# Mutational analysis of a nanobody designed against a RusA endonuclease

The target was a RusA family crossover junction endodeoxyribonuclease from Bacillales.

Target sequence: MHKLFIPIVPMGAVRTTQKQKFVDERAKRYFTYKQHIALLAKQHIKMPSANPILADITFYMPIPNSWSQKKKERYNGAIHKSKPDIDNLIKGLFDSLNKIAWKDDNQVYEVHSKKIYSFNPGIGVEIWESEEEY

Starting nanobody, numbered sequentially rather than by an antibody scheme: QVQLQESGGGLVQAGGSLRLSCAASGYTDSINVMAWYRQAPGKEREFVAAILYGVGPLYADSVKGRFTISRDNAKNTVYLQMNSLKPEDTAVYYCAAIDYGGGTQPDYWGQGTQVTVSS

Modelled complex:
């Protein structure tokens, strides 16, 4: 089992072609995001797992600076119901951990995920390995 | 088409300091990450420090507070200032780089420079 907190504002996956990766600022941010997560994860995960994986993920989303202090305090820990979509956030994380936490995404048999506001943006991820192979 | 050249390795007493340099040449415009890795005899290569262009420095826990990575944009050179060196820091130190369009692992490696920390 690996338990990580990645202190990076969660970002949804961006679909790119080879040409777009050098001229699209959103694509450049996504490649940087993936590389940043990978470097952090590699400090704690020595080699990819070959076992079946359960992933438990919390996306800690930033509270908008434009909100009143009263609203910010009320929303810390509250359900986040705005963009980015949680499926895109999961894809972004899985793209970043592929060949680091596991050999192939198909090893992940179960995902639990939530998206909440937090004063401390980041990604909490717990990776549980089954000792039995399917 | 990117070449990385390390320099600054050597022998140093415990508690001492060294500064490693990594000069990048060739098609460097697409490089997003410059990093240092190290490999001790009989061990796997491990991450030491990185600088992500636009984000800043990142350190392995074992070197935080002792090592500082920095960049000279004008010379395409990255430095690793290593202070309070310990015998367990003894390793071959490799410079590495990752392209914007690359994966999450280094696309380029240098030849390595030996750092030896004696008592």
């Amino acid at each position: 089992m690996h338990k990580l907190f990645i202190p990076i504002v969660p970002m949804g996956a961006v679909r790119t072609t080879q040409k777009q990766k050098f001229v699209d600022e959103r694509a450049k941010r996504y490649f940087t995001y993936k590389q940043h997560i990978a470097l952090l994860a590699k400090q704690h995960i020595k080699m990819p797992s070959a076992n079946p994986i359960l992933a438990d993920i919390t996306f800690y989303m930033p509270i908008p600076n434009s909100w009143s202090q009263k609203k910010k305090e009320r929303y810390n820990g509250a359900i986040h119901k705005s963009k980015p979509d949680i499926d895109n956030l999961i894809k972004g994380l899985f793209d970043s951990l592929n060949k680091i936490a596991w050999k192939d995404d198909n090893q992940v048999y179960e995902v639990h995920s939530k998206k909440i506001y937090s004063f401390n943006p980041g990604i909490g991820v717990e990776i549980w390995e089954s000792e039995e192979e399917y | 088409q990117v070449q990385l050249q390390e320099s600054g390795g050597g022998l140093v007493q415990a508690g001492g300091s060294l500064r490693l340099s990594c000069a990048a040449s060739g098609y460097t415009d697409s490089i997003n990450v410059m990093a240092w890795y190290r490999q001790a005899p009989g061990k796997e290569r491990e991450f030491v420090a990185a600088i992500l262009y636009g984000v800043g420095p990142l350190y392995a826990d074992s070197v935080k507070g002792r090592f500082t990575i920095s960049r000279d944009n004008a010379k395409n050179t990255v430095y690793l200032q290593m202070n309070s060196l310990k015998p367990e820091d003894t390793a071959v130190y490799y410079c590495a780089a990752i392209d914007y369009g690359g994966g999450t692992q280094p696309d380029y490696w240098g030849q390595g420079t030996q750092v030896t920390v004696s008592s």

All structures and binding effects here were model predictions, and experiments might show otherwise.

## 1. p.Tyr100Asp

With p.Tyr100Asp in the nanobody's CDR3, predicted affinity fell sharply. Tyr100 had rested against target Phe22 and Lys28, whereas the mutant could not be placed reliably on the target. A short, charged aspartate probably could not replace an aromatic surface lying against a phenyl ring and a lysine's methylene chain. The starting design remained the current lead.

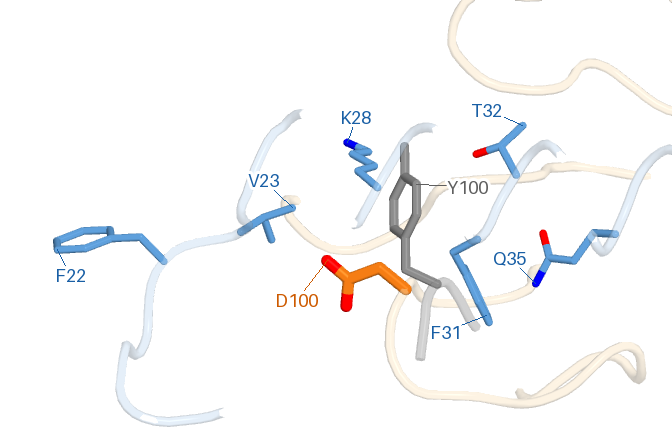
The p.Tyr100Asp site, with the old side chain in gray, the new one in orange and target residues, including Phe22, Lys28 and Phe31, in blue. The close-ups each come from a single predicted structure, whose polar contacts are dashed; some don't hold up in repeat predictions, and the text doesn't count them.

## 2. p.Asp99Lys

The CDR3 mutation p.Asp99Lys left computed binding about the same and was not kept. Either residue hydrogen-bonded to target Gln35 through its backbone, which may explain why reversing the charge mattered little. Elsewhere, contacts were traded: binder Val33 gained target Leu39, for example, while binder Phe47 lost it.

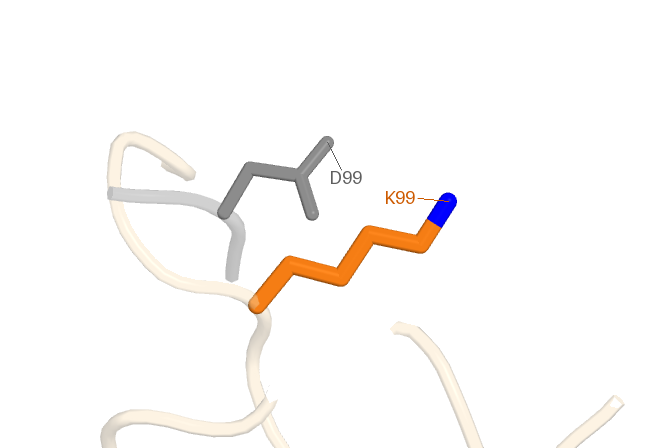
The p.Asp99Lys site, with no target residue close enough to be drawn.

## 3. p.Val33Tyr

In CDR1, p.Val33Tyr produced a far poorer predicted binder and was discarded. Val33 had packed against target Gln35, but with tyrosine no dependable complex emerged. The large ring may not have fitted the space occupied by a compact valine.

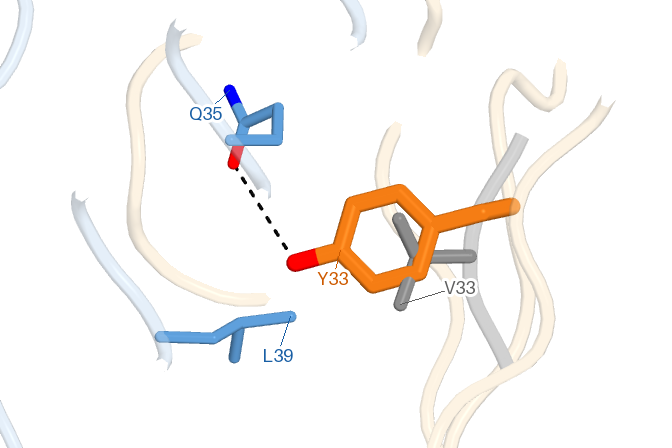
The p.Val33Tyr mutation beside target Gln35 and Leu39.

## 4. p.Val33Glu

At the same position, p.Val33Glu was predicted to impair binding severely. Valine's contact with target Gln35 again gave way to an uncertain binding mode. Glutamate is longer than valine and costly to strip of water, so both replacements suggested a preference for a small, nonpolar residue. Val33 stayed.

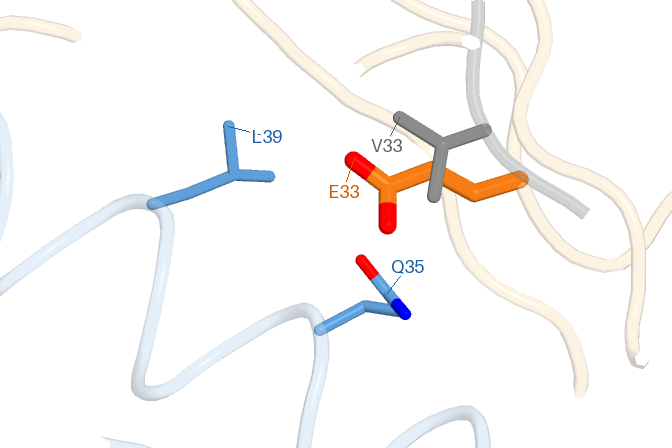
The p.Val33Glu mutation beside target Gln35 and Leu39.

## 5. p.Ser30Gly

After p.Ser30Gly in CDR1, predicted affinity was essentially unchanged. Neither residue made a persistent contact with the target, so removing the side chain apparently cost little. The current lead retained serine.

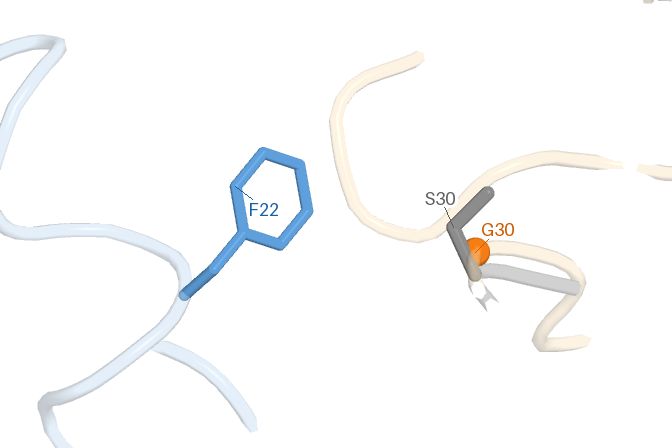
The p.Ser30Gly site with target Phe22.

## 6. p.Leu52Phe

When p.Leu52Phe was introduced into CDR2, predicted affinity rose, and this mutant became the current lead. Leucine had packed against Thr32, His36 and Leu39 along one face of a target helix. Phenylalanine kept these partners and added Gln35, suggesting that its broader ring covered that face more fully.

Other contacts shifted too. Binder Val55 met target Thr32, binder Thr104 exchanged target Lys34 for Leu39, and the backbone of binder Gly102 hydrogen-bonded to target Gln35. Binder Phe47 and Ile98 lost their respective contacts with target Leu39 and Gln35.

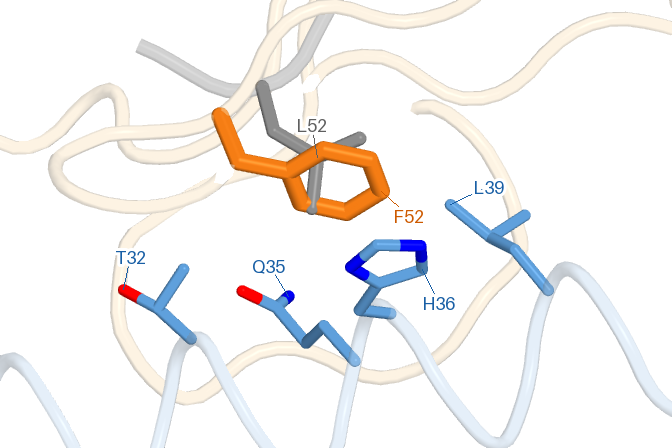
The p.Leu52Phe mutation among target Thr32, Gln35, His36 and Leu39.

## 7. p.Leu58Arg

With p.Leu58Arg in CDR2, predicted binding was much weaker, and the mutation was dropped. Leu58 had covered target His36, Leu39 and Leu40, while the arginine mutant had no well-defined position on the target. This largely hydrophobic patch probably suited neither arginine's length nor its charge.

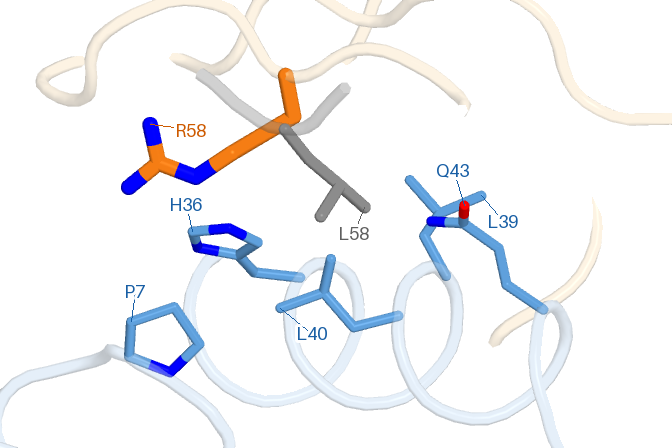
The p.Leu58Arg mutation near target His36, Leu39, Leu40 and Gln43.

## 8. p.Thr104His

The CDR3 mutant p.Thr104His roughly matched the current lead in computed binding and did not replace it. Threonine had packed against target Ala38, Leu39 and Lys42 and hydrogen-bonded to Lys42. Histidine lay against target Ala38, Ser96 and Ile100, bonded to Lys42 through its own backbone, and formed hydrogen bonds to the backbones of target Ser96 and Asn98. These new interactions may merely have offset the lost packing.

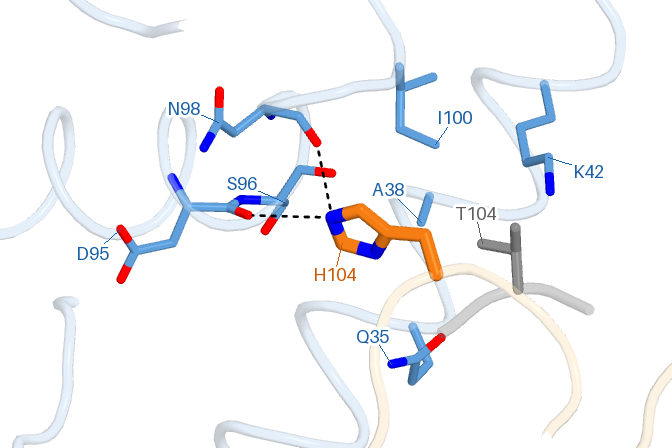
The p.Thr104His mutation with target Ala38, Lys42, Ser96, Asn98 and Ile100.

## 9. p.Leu58Phe and p.Tyr59Phe

Combining p.Leu58Phe and p.Tyr59Phe in CDR2 sent computed binding steeply down, and neither was retained. Leu58 had sat against target His36, Leu39 and Leu40, whereas Tyr59 had only grazed target Gln43. The double mutant yielded no trustworthy complex. A rigid ring may have fitted poorly in leucine's place, although loss of the tyrosine hydroxyl could also have contributed.

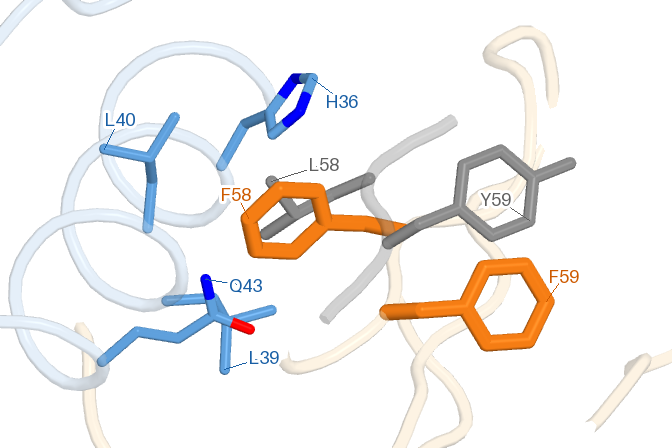
The p.Leu58Phe and p.Tyr59Phe mutations with target His36, Leu39, Leu40 and Gln43.

## 10. p.Phe52Asn and p.Gly103Asn

Together, p.Phe52Asn in CDR2 and p.Gly103Asn in CDR3 gave a much poorer predicted binder, which was set aside. Phe52 had spanned target Thr32, Gln35, His36 and Leu39, and the Gly103 backbone had hydrogen-bonded to Gln35. The mutant's placement was uncertain. Lost aromatic packing and crowding at the former glycine were both plausible causes, but could not be separated.

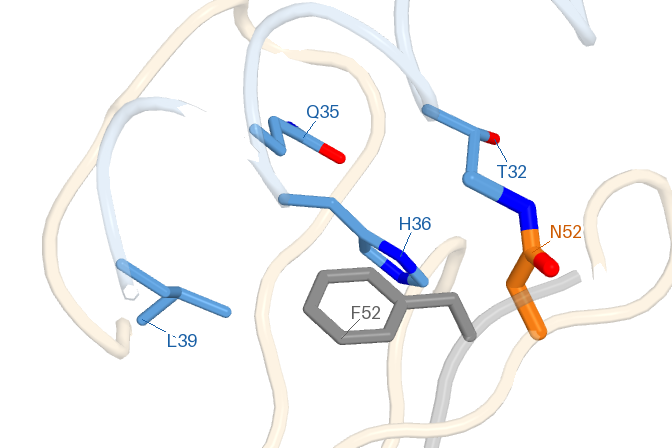
The p.Phe52Asn mutation among target Thr32, Gln35, His36 and Leu39.

## 11. p.Gly102Ser and p.Thr104Val

The CDR3 pair p.Gly102Ser and p.Thr104Val was predicted to improve binding, and both joined Phe52 in the current lead. Gly102 had made a backbone hydrogen bond to target Gln35, which serine only brushed. Valine preserved threonine's packing against target Ala38, Leu39 and Lys42 but lacked its hydrogen bond to Lys42.

The contacts alone therefore did not explain the gain. Valine resembles threonine with a methyl in place of the hydroxyl, and may have better suited this mostly aliphatic surface, but neither mutation was tested alone.

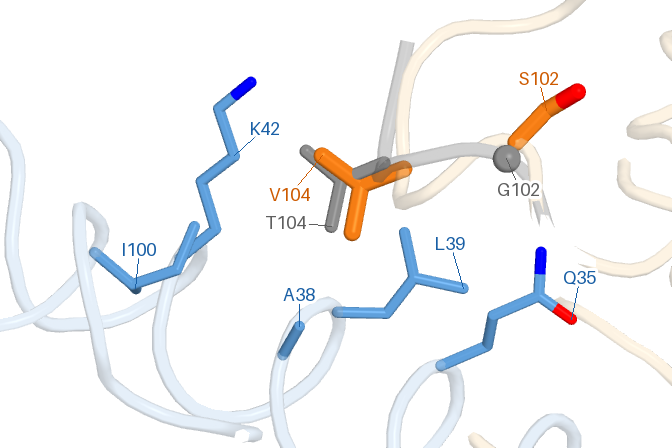
The p.Gly102Ser and p.Thr104Val mutations with target Gln35, Ala38, Leu39 and Lys42.

## 12. p.Leu58Tyr and p.Gly103Ser

With p.Leu58Tyr in CDR2 and p.Gly103Ser in CDR3, predicted affinity fell far below that of the current lead, and both were rejected. Leucine had contacted target Leu39 and Leu40, whereas tyrosine met Leu40 and Gln43. Ser103 lost glycine's backbone hydrogen bond to target Gln35. Binder Ser102 gained such a bond, but binder Val33 no longer packed against that glutamine. Either enlarged residue could have disturbed the fit along the helix.

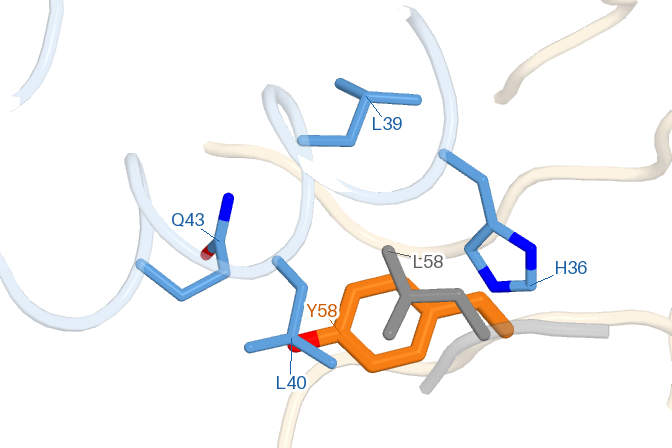
The p.Leu58Tyr mutation near target His36, Leu39, Leu40 and Gln43.

## 13. p.Pro57Leu and p.Val104Trp

For the mutant carrying p.Pro57Leu in CDR2 and p.Val104Trp in CDR3, predicted binding was weaker, so the current lead stood. Proline had scarcely touched target His36, while leucine formed a backbone hydrogen bond to it. Tryptophan kept valine's contacts with target Ala38, Leu39 and Lys42 and added Ile100. These gains left the decline unexplained, though losing proline's rigidity or accommodating the bulky indole might have carried a cost.

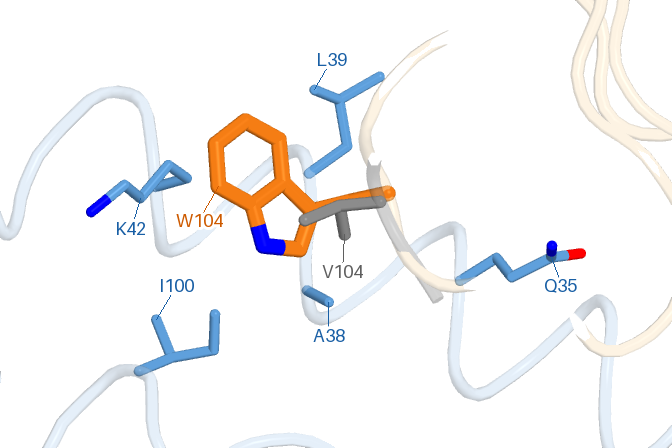
The p.Val104Trp mutation with target Ala38, Leu39, Lys42 and Ile100.

## 14. p.Asp99Lys

Repeated on the current lead, p.Asp99Lys again made no appreciable difference to predicted affinity and was not adopted. The backbone hydrogen bond to target Gln35 persisted, supporting the inference that this CDR3 position acted through its main chain.

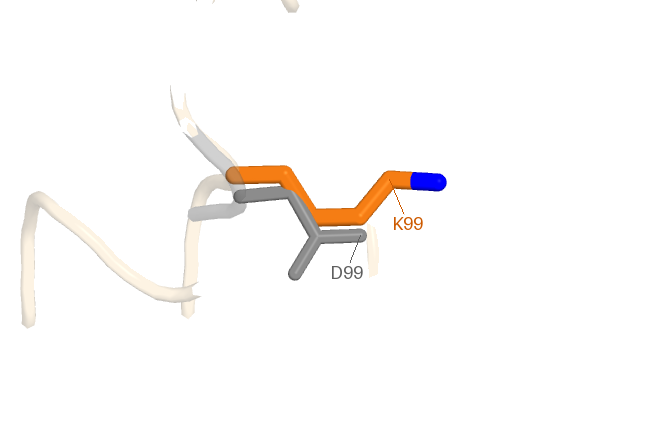
The p.Asp99Lys site, without any target residue near enough to appear.

## 15. p.Ala50Asp

On introduction of p.Ala50Asp in CDR2, computed binding went down drastically. Ala50 had made only glancing contact with target Leu39, yet the mutant could not be positioned with confidence. Aspartate probably brought extra bulk and a poorly solvated charge next to a hydrophobic surface. Alanine was retained.

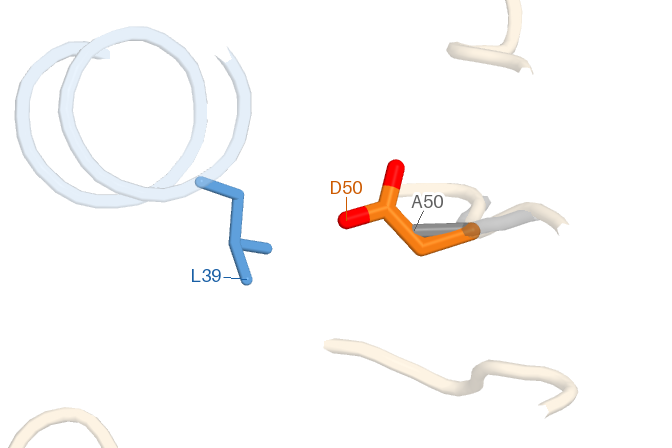
The p.Ala50Asp mutant laid onto the earlier design's pose, with target Leu39.

## 16. p.Asn32Gln and p.Gly101Ser

Pairing p.Asn32Gln in CDR1 with p.Gly101Ser in CDR3 was predicted to impair binding, and neither was carried forward. Asn32 had hydrogen-bonded to target Thr32 and Gln35, whereas glutamine only skimmed these residues and Lys28. Gly101 had lightly touched target Phe31 and Gln35, but serine made no lasting contact. Binder Val55 also lost target Thr32, and binder Tyr100 lost target Lys28. Added bulk at either mutated site may have displaced neighbouring loops.

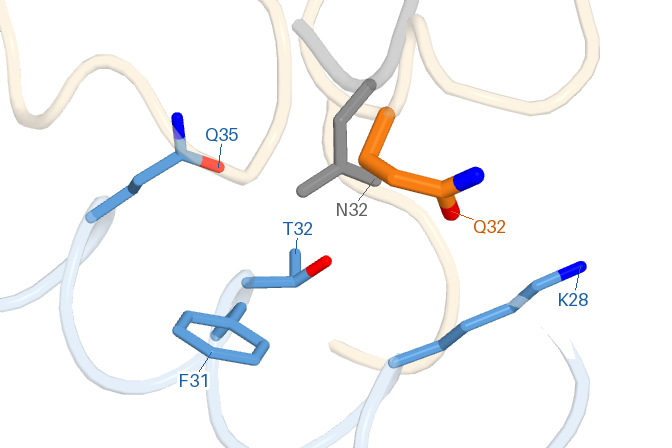
The p.Asn32Gln mutation with target Lys28, Phe31, Thr32 and Gln35.

## 17. p.Asn32Gly

The CDR1 mutant p.Asn32Gly was a better predicted binder and became the current lead. Glycine gave up asparagine's hydrogen bonds to target Thr32 and Gln35, retaining only a faint contact with Thr32. However, binder Ser30 now packed against target Phe22, while binder Tyr53 hydrogen-bonded to target Glu25 and leaned on Lys28. Glycine's small size or backbone freedom may have let these residues settle closer, outweighing the lost bonds.

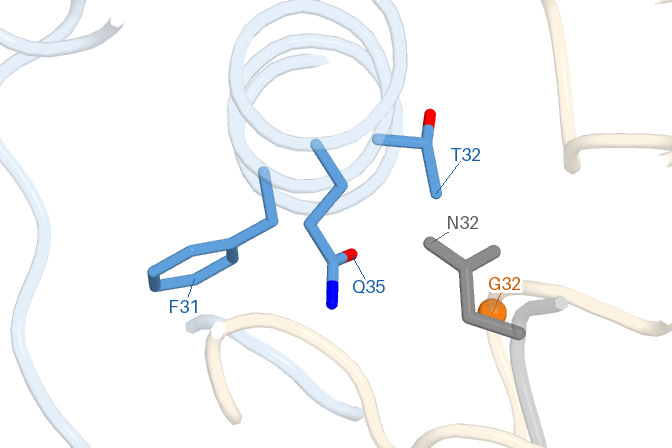
The p.Asn32Gly mutation with target Phe31, Thr32 and Gln35.

## The final design

The best design of the series carried p.Asn32Gly, p.Leu52Phe, p.Gly102Ser and p.Thr104Val. Its predicted binding was far stronger than that of the starting nanobody, and its interface was modelled with confidence.

Final sequence: QVQLQESGGGLVQAGGSLRLSCAASGYTDSIGVMAWYRQAPGKEREFVAAIFYGVGPLYADSVKGRFTISRDNAKNTVYLQMNSLKPEDTAVYYCAAIDYGSGVQPDYWGQGTQVTVSS

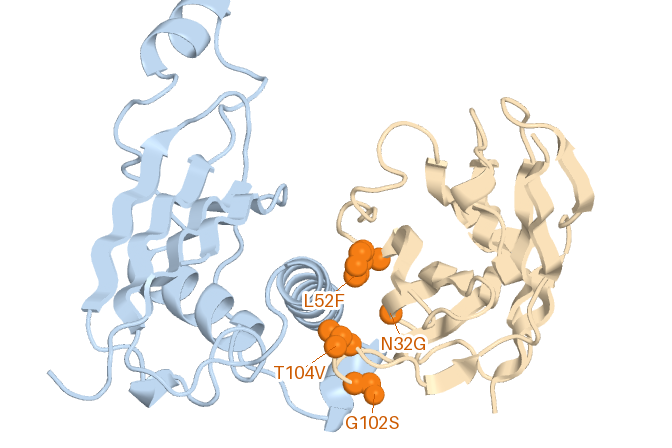
The whole final complex, with the target in pale blue, the binder in pale orange and side chains that differ from the start as orange spheres.

## What the predictions favored

The predictions favored close, largely nonpolar packing along the target helix from Thr32 to Gln43. On the binder, this meant an aromatic Phe52, an aliphatic Leu58 and a compact Val33. Val104 was favored in combination with Ser102, as was glycine at position 32.

Binder Tyr100 supplied an aromatic surface that finally lay against target Lys21, Lys28, Phe31 and Thr32, and the unmutated Tyr53 and Val55 extended the interface. Backbone hydrogen bonds joined binder Gly56 and Pro57 to target His36, and binder Asp99 and Gly103 to target Gln35. Position 99 tolerated either charge.

The predictions disfavored the charged replacements tried at binder positions 33, 50, 58 and 100, and a large ring at 33. Double mutants also argued, less conclusively, against rings at 58, a small polar residue at 52 and side chains at 103. Overall, a close fit to the helix appeared to matter more than additional hydrogen bonds or contacts.